Engineer: The target is the Gnk2-homologous domain of Arabidopsis thaliana putative cysteine-rich repeat secretory protein 20: YNNNFCMSNTKNASGSPLEFKQKMVDFLLNLGLKATSEDNMDKYNQAVMYAMGEERVGTKKLYAMVQCTKDLWLKTCYACLEWIILKESDCCDGKLGGRVFSTSCNYRYELYPF

The starting minibinder is: MEIIKKMYVFAVVKNKKGELISLDEVEIDNVNIPLEAYHKMTPLERIELQDRLAEKAIEKKGLDPKDYKVINKMIDPAEVEEQ

Predicted starting complex, target first:
Amino acid sequence: YNNNFCMSNTKNASGSPLEFKQKMVDFLLNLGLKATSEDNMDKYNQAVMYAMGEERVGTKKLYAMVQCTKDLWLKTCYACLEWIILKESDCCDGKLGGRVFSTSCNYRYELYPF
Amino acid sequence: MEIIKKMYVFAVVKNKKGELISLDEVEIDNVNIPLEAYHKMTPLERIELQDRLAEKAIEKKGLDPKDYKVINKMIDPAEVEEQ
Repeated sequence: YNNNFCMSNTKNASGSPLEFKQKMVDFLLNLGLKATSEDNMDKYNQAVMYAMGEERVGTKKLYAMVQCTKDLWLKTCYACLEWIILKESDCCDGKLGGRVFSTSCNYRYELYPF
Repeated sequence: MEIIKKMYVFAVVKNKKGELISLDEVEIDNVNIPLEAYHKMTPLERIELQDRLAEKAIEKKGLDPKDYKVINKMIDPAEVEEQ
């Protein structure tokens, strides 16, 4: 079963949509690295595989979250996130917000805290 | 003060036979979390909230949470009220 799907904000980025997408992808990939860092462990020494943050992208402030489910480990989690960030970004292409799910990971970005 | 009263749950769950079931935008009532506190939650607090609400979403669909494994989940405020 493929449960990849995307829900996007209908508003387009003003200015350069391609530049916004590139910065958004970079931000999400960096969050993926943070989520899968060996230092990102809970009090039971279990991988958290969740990260959220905010970053200025041009004149806008982007809020994002990435996560994997407990049945993944660090390398498979990053691979899952990298796949949906790079491949599924077309669904949210140029939009100011979006959510993408796959089998075992998901991400979301918006211009407001969520 | 704004209070989250209801949350949407998006989830994929797997039964003991390995079959996947999608829970799309299941509304969970009586959440009652201050919006500011929600936004200040740590990753672990968010995950714990997601896990609790996913269990409730399974129950709301008439399913026994013990028979299902949550494969994927996301939550979103559905209703926020000013207090």

Analyst: The structures and binding effects discussed here all come from computed models of the complex, not from measurements.

Engineer: What does the first trial, Leu20Tyr + His39Trp + Asp76Ser, do to the binder?

Analyst: It is predicted to be neutral, so the starting design remains the current lead. Binder Ser76 trades salt bridges with target Arg99 and Arg108 for a hydrogen bond to Arg108. Binder Trp39 keeps target Pro113 but loses Phe114, while position 20 only grazes the target either way.

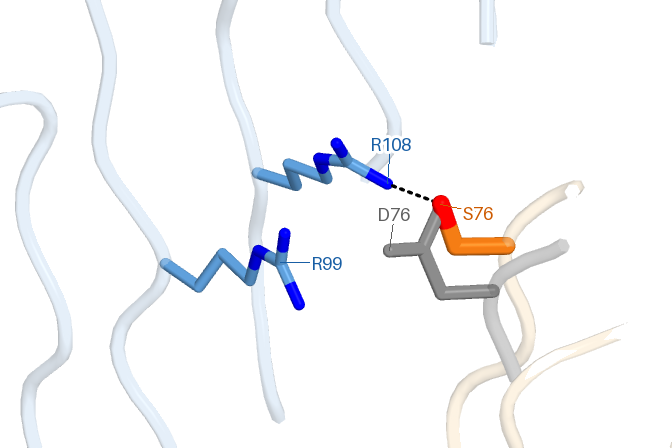
Asp76Ser, with the old side chain gray, the new one orange, and target Arg99 and Arg108 blue. Here and below, any dashes link polar atoms that lie close in one sampled model; the text counts only contacts that most of the models share.

Engineer: What about Arg46Phe, in helix 2?

Analyst: The calculation strongly disfavors it. Binder Arg46 lies against target Tyr50 and Met52 and hydrogen-bonds to the Phe114 backbone. Phenylalanine yields no reliable binding pose, suggesting that a rigid ring cannot replace arginine's reach and polar tip.

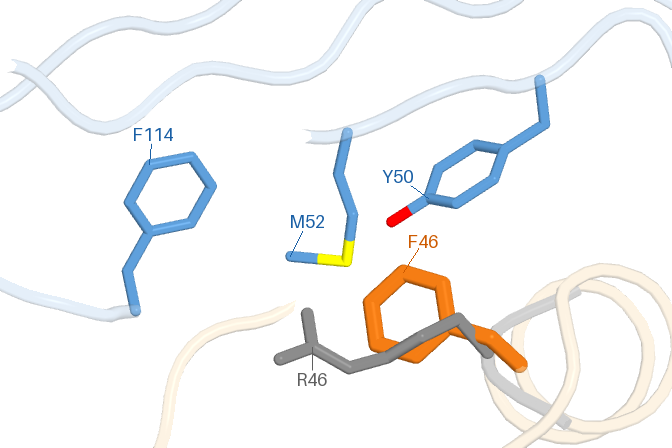
Arg46Phe beside target Tyr50, Met52 and Phe114.

Engineer: And Pro43Ala, in the same helix?

Analyst: Predicted affinity is about the same, so proline stays. Both residues rest against target Tyr50, so that contact apparently does not require the proline ring.

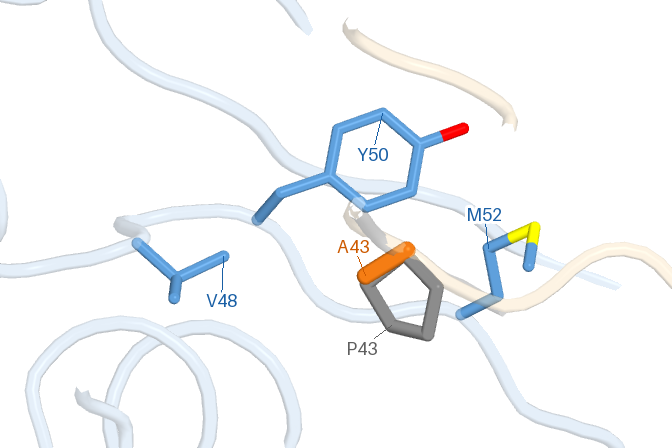
Pro43Ala with target Val48, Tyr50 and Met52.

Engineer: How does Lys73Leu fare, in strand 4?

Analyst: The predicted effect is neutral, and it is not kept. This position hydrogen-bonds to target Gln67 and Asn106 through its backbone, which leucine also does.

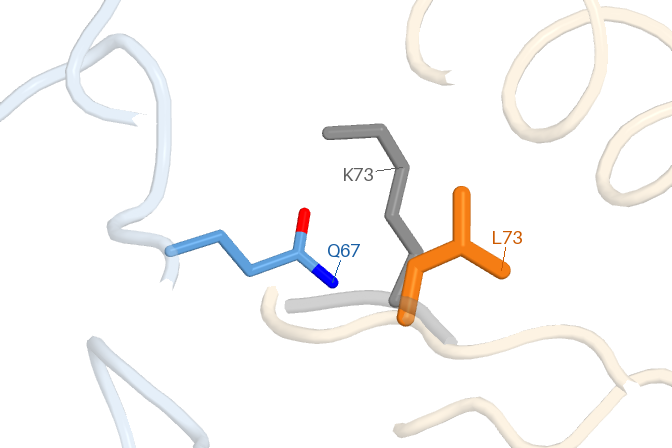
Lys73Leu near target Gln67.

Engineer: What happens with Phe10Ile, in strand 1?

Analyst: It is expected to help, and joins the current lead. Phenylalanine touches target Met7 and Phe101, whereas isoleucine keeps only Phe101. A branched hydrophobic residue may suit the strand better, but the contacts alone do not explain the gain.

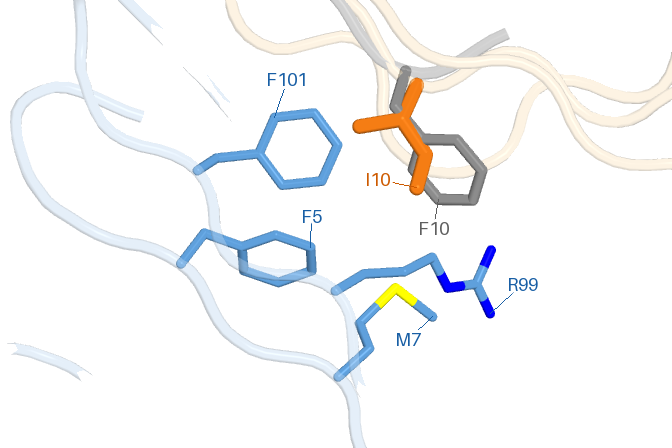
Phe10Ile among target Phe5, Met7, Arg99 and Phe101.

Engineer: And Leu44Ile, in helix 2?

Analyst: It is expected to make little difference, so leucine stays. The two similarly sized hydrophobic side chains both sit against target Asp42 and Val48.

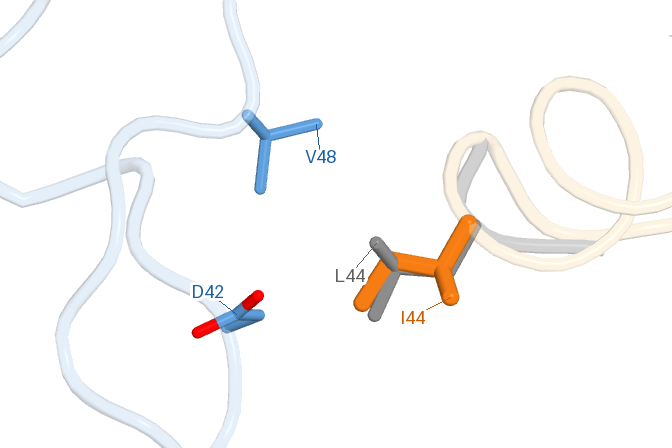
Leu44Ile beside target Asp42 and Val48.

Engineer: What does Val12Thr + Pro77Lys + Ala78Glu do?

Analyst: Predicted affinity is higher, and all three enter the current lead. In strand 4, binder Glu78 forms a salt bridge with target Arg108, where alanine had no stable contact, while binder Asp76 loses its bridge to that arginine. Binder Lys77 only brushes target Arg108, and binder Thr12 leaves target Tyr1 to graze Phe101. Binder Ile10 and Glu25 also gain contact with target Phe5. The new charge pair plausibly contributes, but this trial cannot apportion credit.

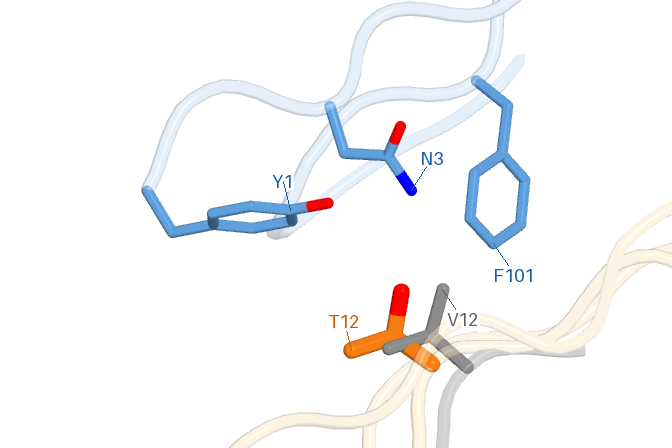
Val12Thr with target Tyr1, Asn3 and Phe101.

Engineer: How about His39Trp by itself, in helix 1?

Analyst: It is predicted to be deleterious and is dropped. Histidine now touches target Phe114, and tryptophan adds Pro113. Among several shifts elsewhere, binder Glu25 loses target Phe5, and binder Ile75 loses its backbone hydrogen bond to target Arg108. The larger ring may reposition the binder, though the earlier neutral combination suggests that context matters.

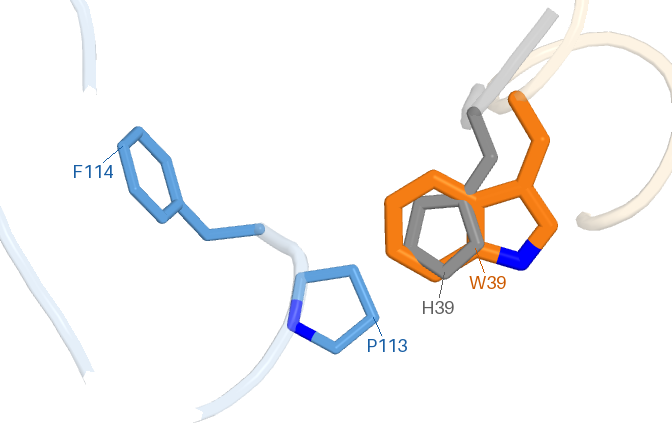
His39Trp beside target Pro113 and Phe114.

Engineer: And Tyr8Ala + Leu44Ile + Lys73Ala?

Analyst: The predicted effect is negative, so the current lead stands. Binder Ala73 keeps the backbone bond to target Gln67 but loses Asn106, and binder Met74 loses target Arg108. Binder Ile44 retains leucine's contacts, while position 8 has no stable ones before or after. Shortening two strand side chains may loosen the binder's sheet, but neither change is isolated.

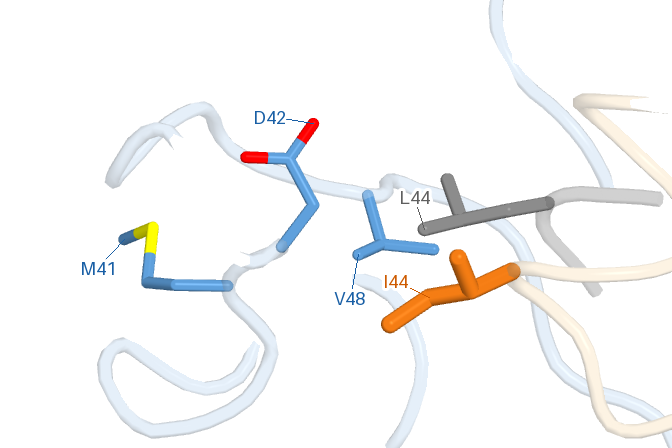
Leu44Ile with target Met41, Asp42 and Val48.

Engineer: What comes of Val13Ile + Asp51His + Lys73Ala?

Analyst: Predicted affinity is far lower, and none is retained. Binder positions 13 and 51 lack stable target contacts before and after, and Ala73 keeps both backbone bonds this time. However, binder Ile75 and Asp76 lose their backbone bonds to target Arg108 and Arg99, respectively. Although Asp76 regains a salt bridge, this suggests an indirect disturbance of strand 4.

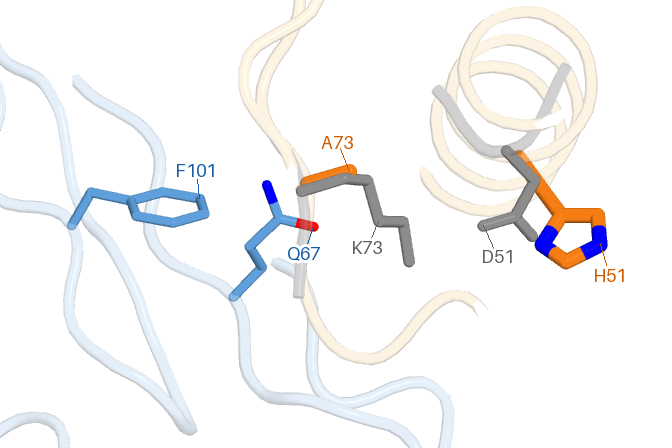
Lys73Ala and Asp51His with target Gln67 and Phe101.

Engineer: What about Arg46Val + Asn72Arg + Asp76Asn?

Analyst: This set is strongly disfavored by the calculation and is discarded. In the current lead, binder Asn72 nestles against target Thr69, Phe101 and Thr103, hydrogen-bonding to Asn106 and the backbones of Ser102 and Cys105. Arginine may be too large there, but binder Arg46 is also lost, and Asp76, which contacts target Arg99, is replaced. No dependable pose emerges to show new contacts.

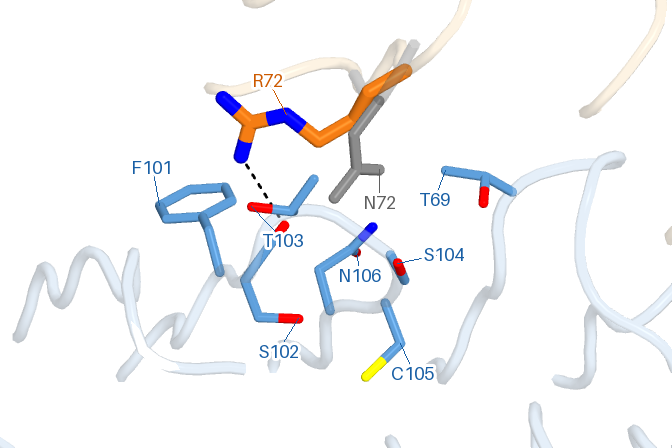
Asn72Arg among target Thr69, Phe101, Ser102, Thr103, Cys105 and Asn106.

Engineer: How does Met74Phe + Ile75Leu + Asp76Ser fare, all in strand 4?

Analyst: It is expected to hurt greatly and is left out. Binder Phe74 touches the same target residues as methionine: Arg99, Phe101, Asn106 and Arg108. Yet binder Leu75 loses the backbone bond to target Arg108, and binder Lys73 the one to target Asn106. Binder Ser76 keeps its backbone bond to target Arg99 but loses the packing. The altered shapes probably seat the strand less well.

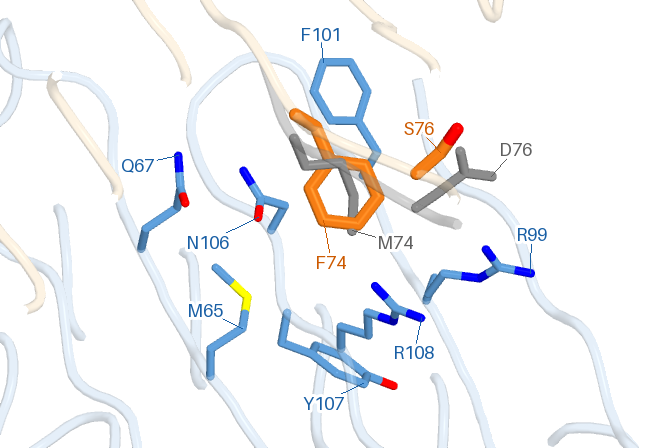
Met74Phe and Asp76Ser with target residues including Arg99, Phe101, Asn106 and Arg108.

Engineer: And Glu78Tyr?

Analyst: Predicted affinity is lower, so glutamate stays. Tyrosine reaches target Phe114 and hydrogen-bonds to the Pro113 backbone, but gives up the salt bridge with Arg108. This single substitution suggests that the charge pair is worth more than those new contacts.

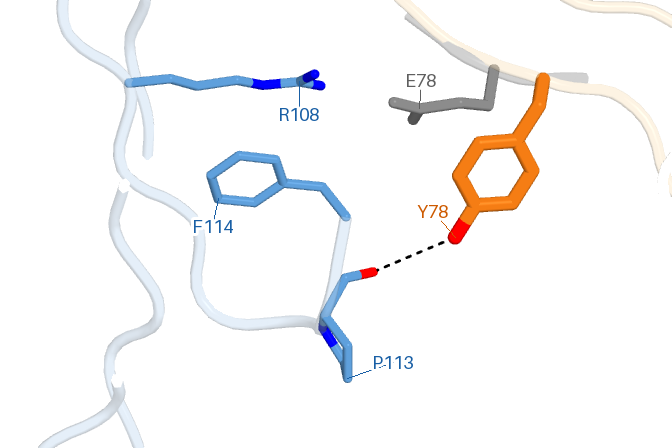
Glu78Tyr near target Arg108, Pro113 and Phe114.

Engineer: What does Leu20Ala + Arg46Lys + Gln50Met do?

Analyst: The predicted effect is strongly negative, leaving the current lead unchanged. Binder Lys46 keeps target Met52 and the Phe114 backbone bond but loses Tyr50. Binder Met50 lies against target Tyr50 and Gln67, without glutamine's hydrogen bond to Gln67. Binder position 20 has no stable contact either way, so the helix 2 substitutions are the likelier causes.

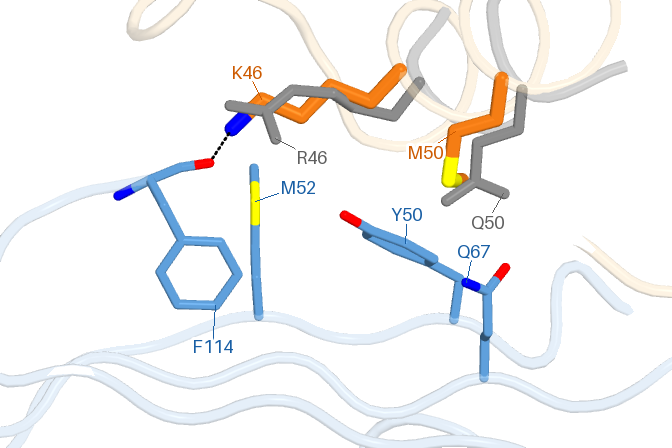
Arg46Lys and Gln50Met with target Tyr50, Met52, Gln67 and Phe114.

Engineer: How about Arg46Tyr + Met74Gln + Asp76Thr?

Analyst: The calculation heavily disfavors it, and nothing carries forward. Tyrosine puts another rigid ring in place of binder Arg46. Glutamine brings a polar amide where binder Met74 rests on target Phe101, and threonine removes an acidic group beside target Arg99. Any of these could matter, but with no trustworthy pose the cause remains open.

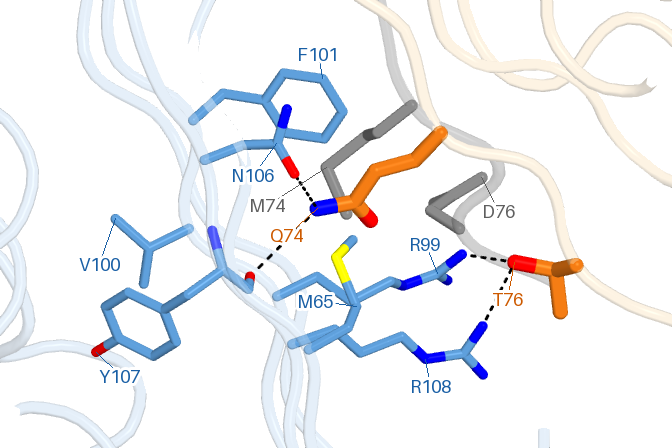
Met74Gln and Asp76Thr with target residues including Arg99, Phe101, Asn106 and Arg108.

Engineer: And Leu20Val + Glu25Arg + Arg46Met?

Analyst: It is predicted to be highly deleterious and is not adopted. Binder Met46 still touches target Tyr50 but loses Met52 and cannot donate the hydrogen bond to Phe114. Binder Arg25 loses glutamate's contact with target Phe5, while position 20 stays uninvolved. The backbone bonds from binder Ile75 and Asp76 also disappear, so several losses may contribute.

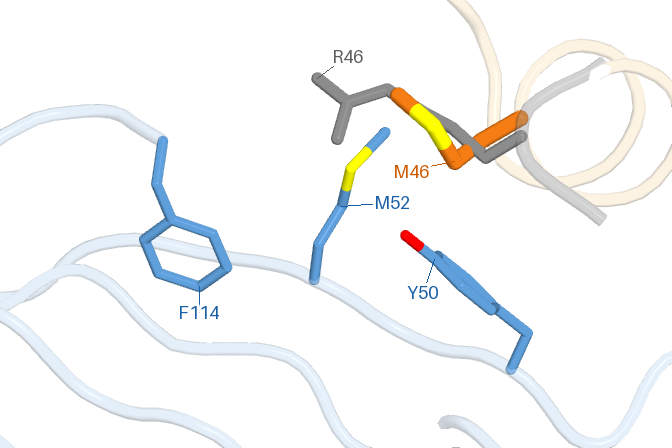
Arg46Met beside target Tyr50, Met52 and Phe114.

Engineer: Which design is best overall?

Analyst: The one carrying Phe10Ile + Val12Thr + Pro77Lys + Ala78Glu, whose predicted affinity is far higher than the starting design's: MEIIKKMYVIATVKNKKGELISLDEVEIDNVNIPLEAYHKMTPLERIELQDRLAEKAIEKKGLDPKDYKVINKMIDKEEVEEQ

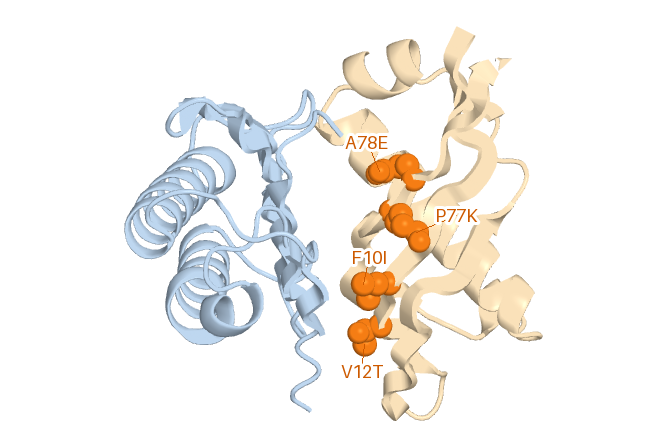
The whole final complex, with the target pale blue, the binder pale orange, and side chains that differ from the start as orange spheres.

Engineer: What does this target want from a binder?

Analyst: The predictions favor an interface carried by helix 2 and strand 4. In the helix, binder Arg46 spans target Tyr50, Met52 and the Phe114 backbone, and every trial replacing it is strongly disfavored. Binder Gln50 supplies a hydrogen bond to target Gln67. In the strand, they favor a small amide at position 72, flexible methionine at 74, an acid at 78 facing target Arg108, and intact backbone bonds from 73, 75 and 76. The evidence for positions 50, 72 and 74 comes only from combined substitutions. Nearby, isoleucine is preferred to phenylalanine at binder position 10, against target Phe101.

Binder positions 43, 44 and 73 tolerate the single substitutions tried. The predictions argue against tryptophan at 39, aromatic rings at 46 or 78, and changes that cost strand 4 its backbone bonds to the target.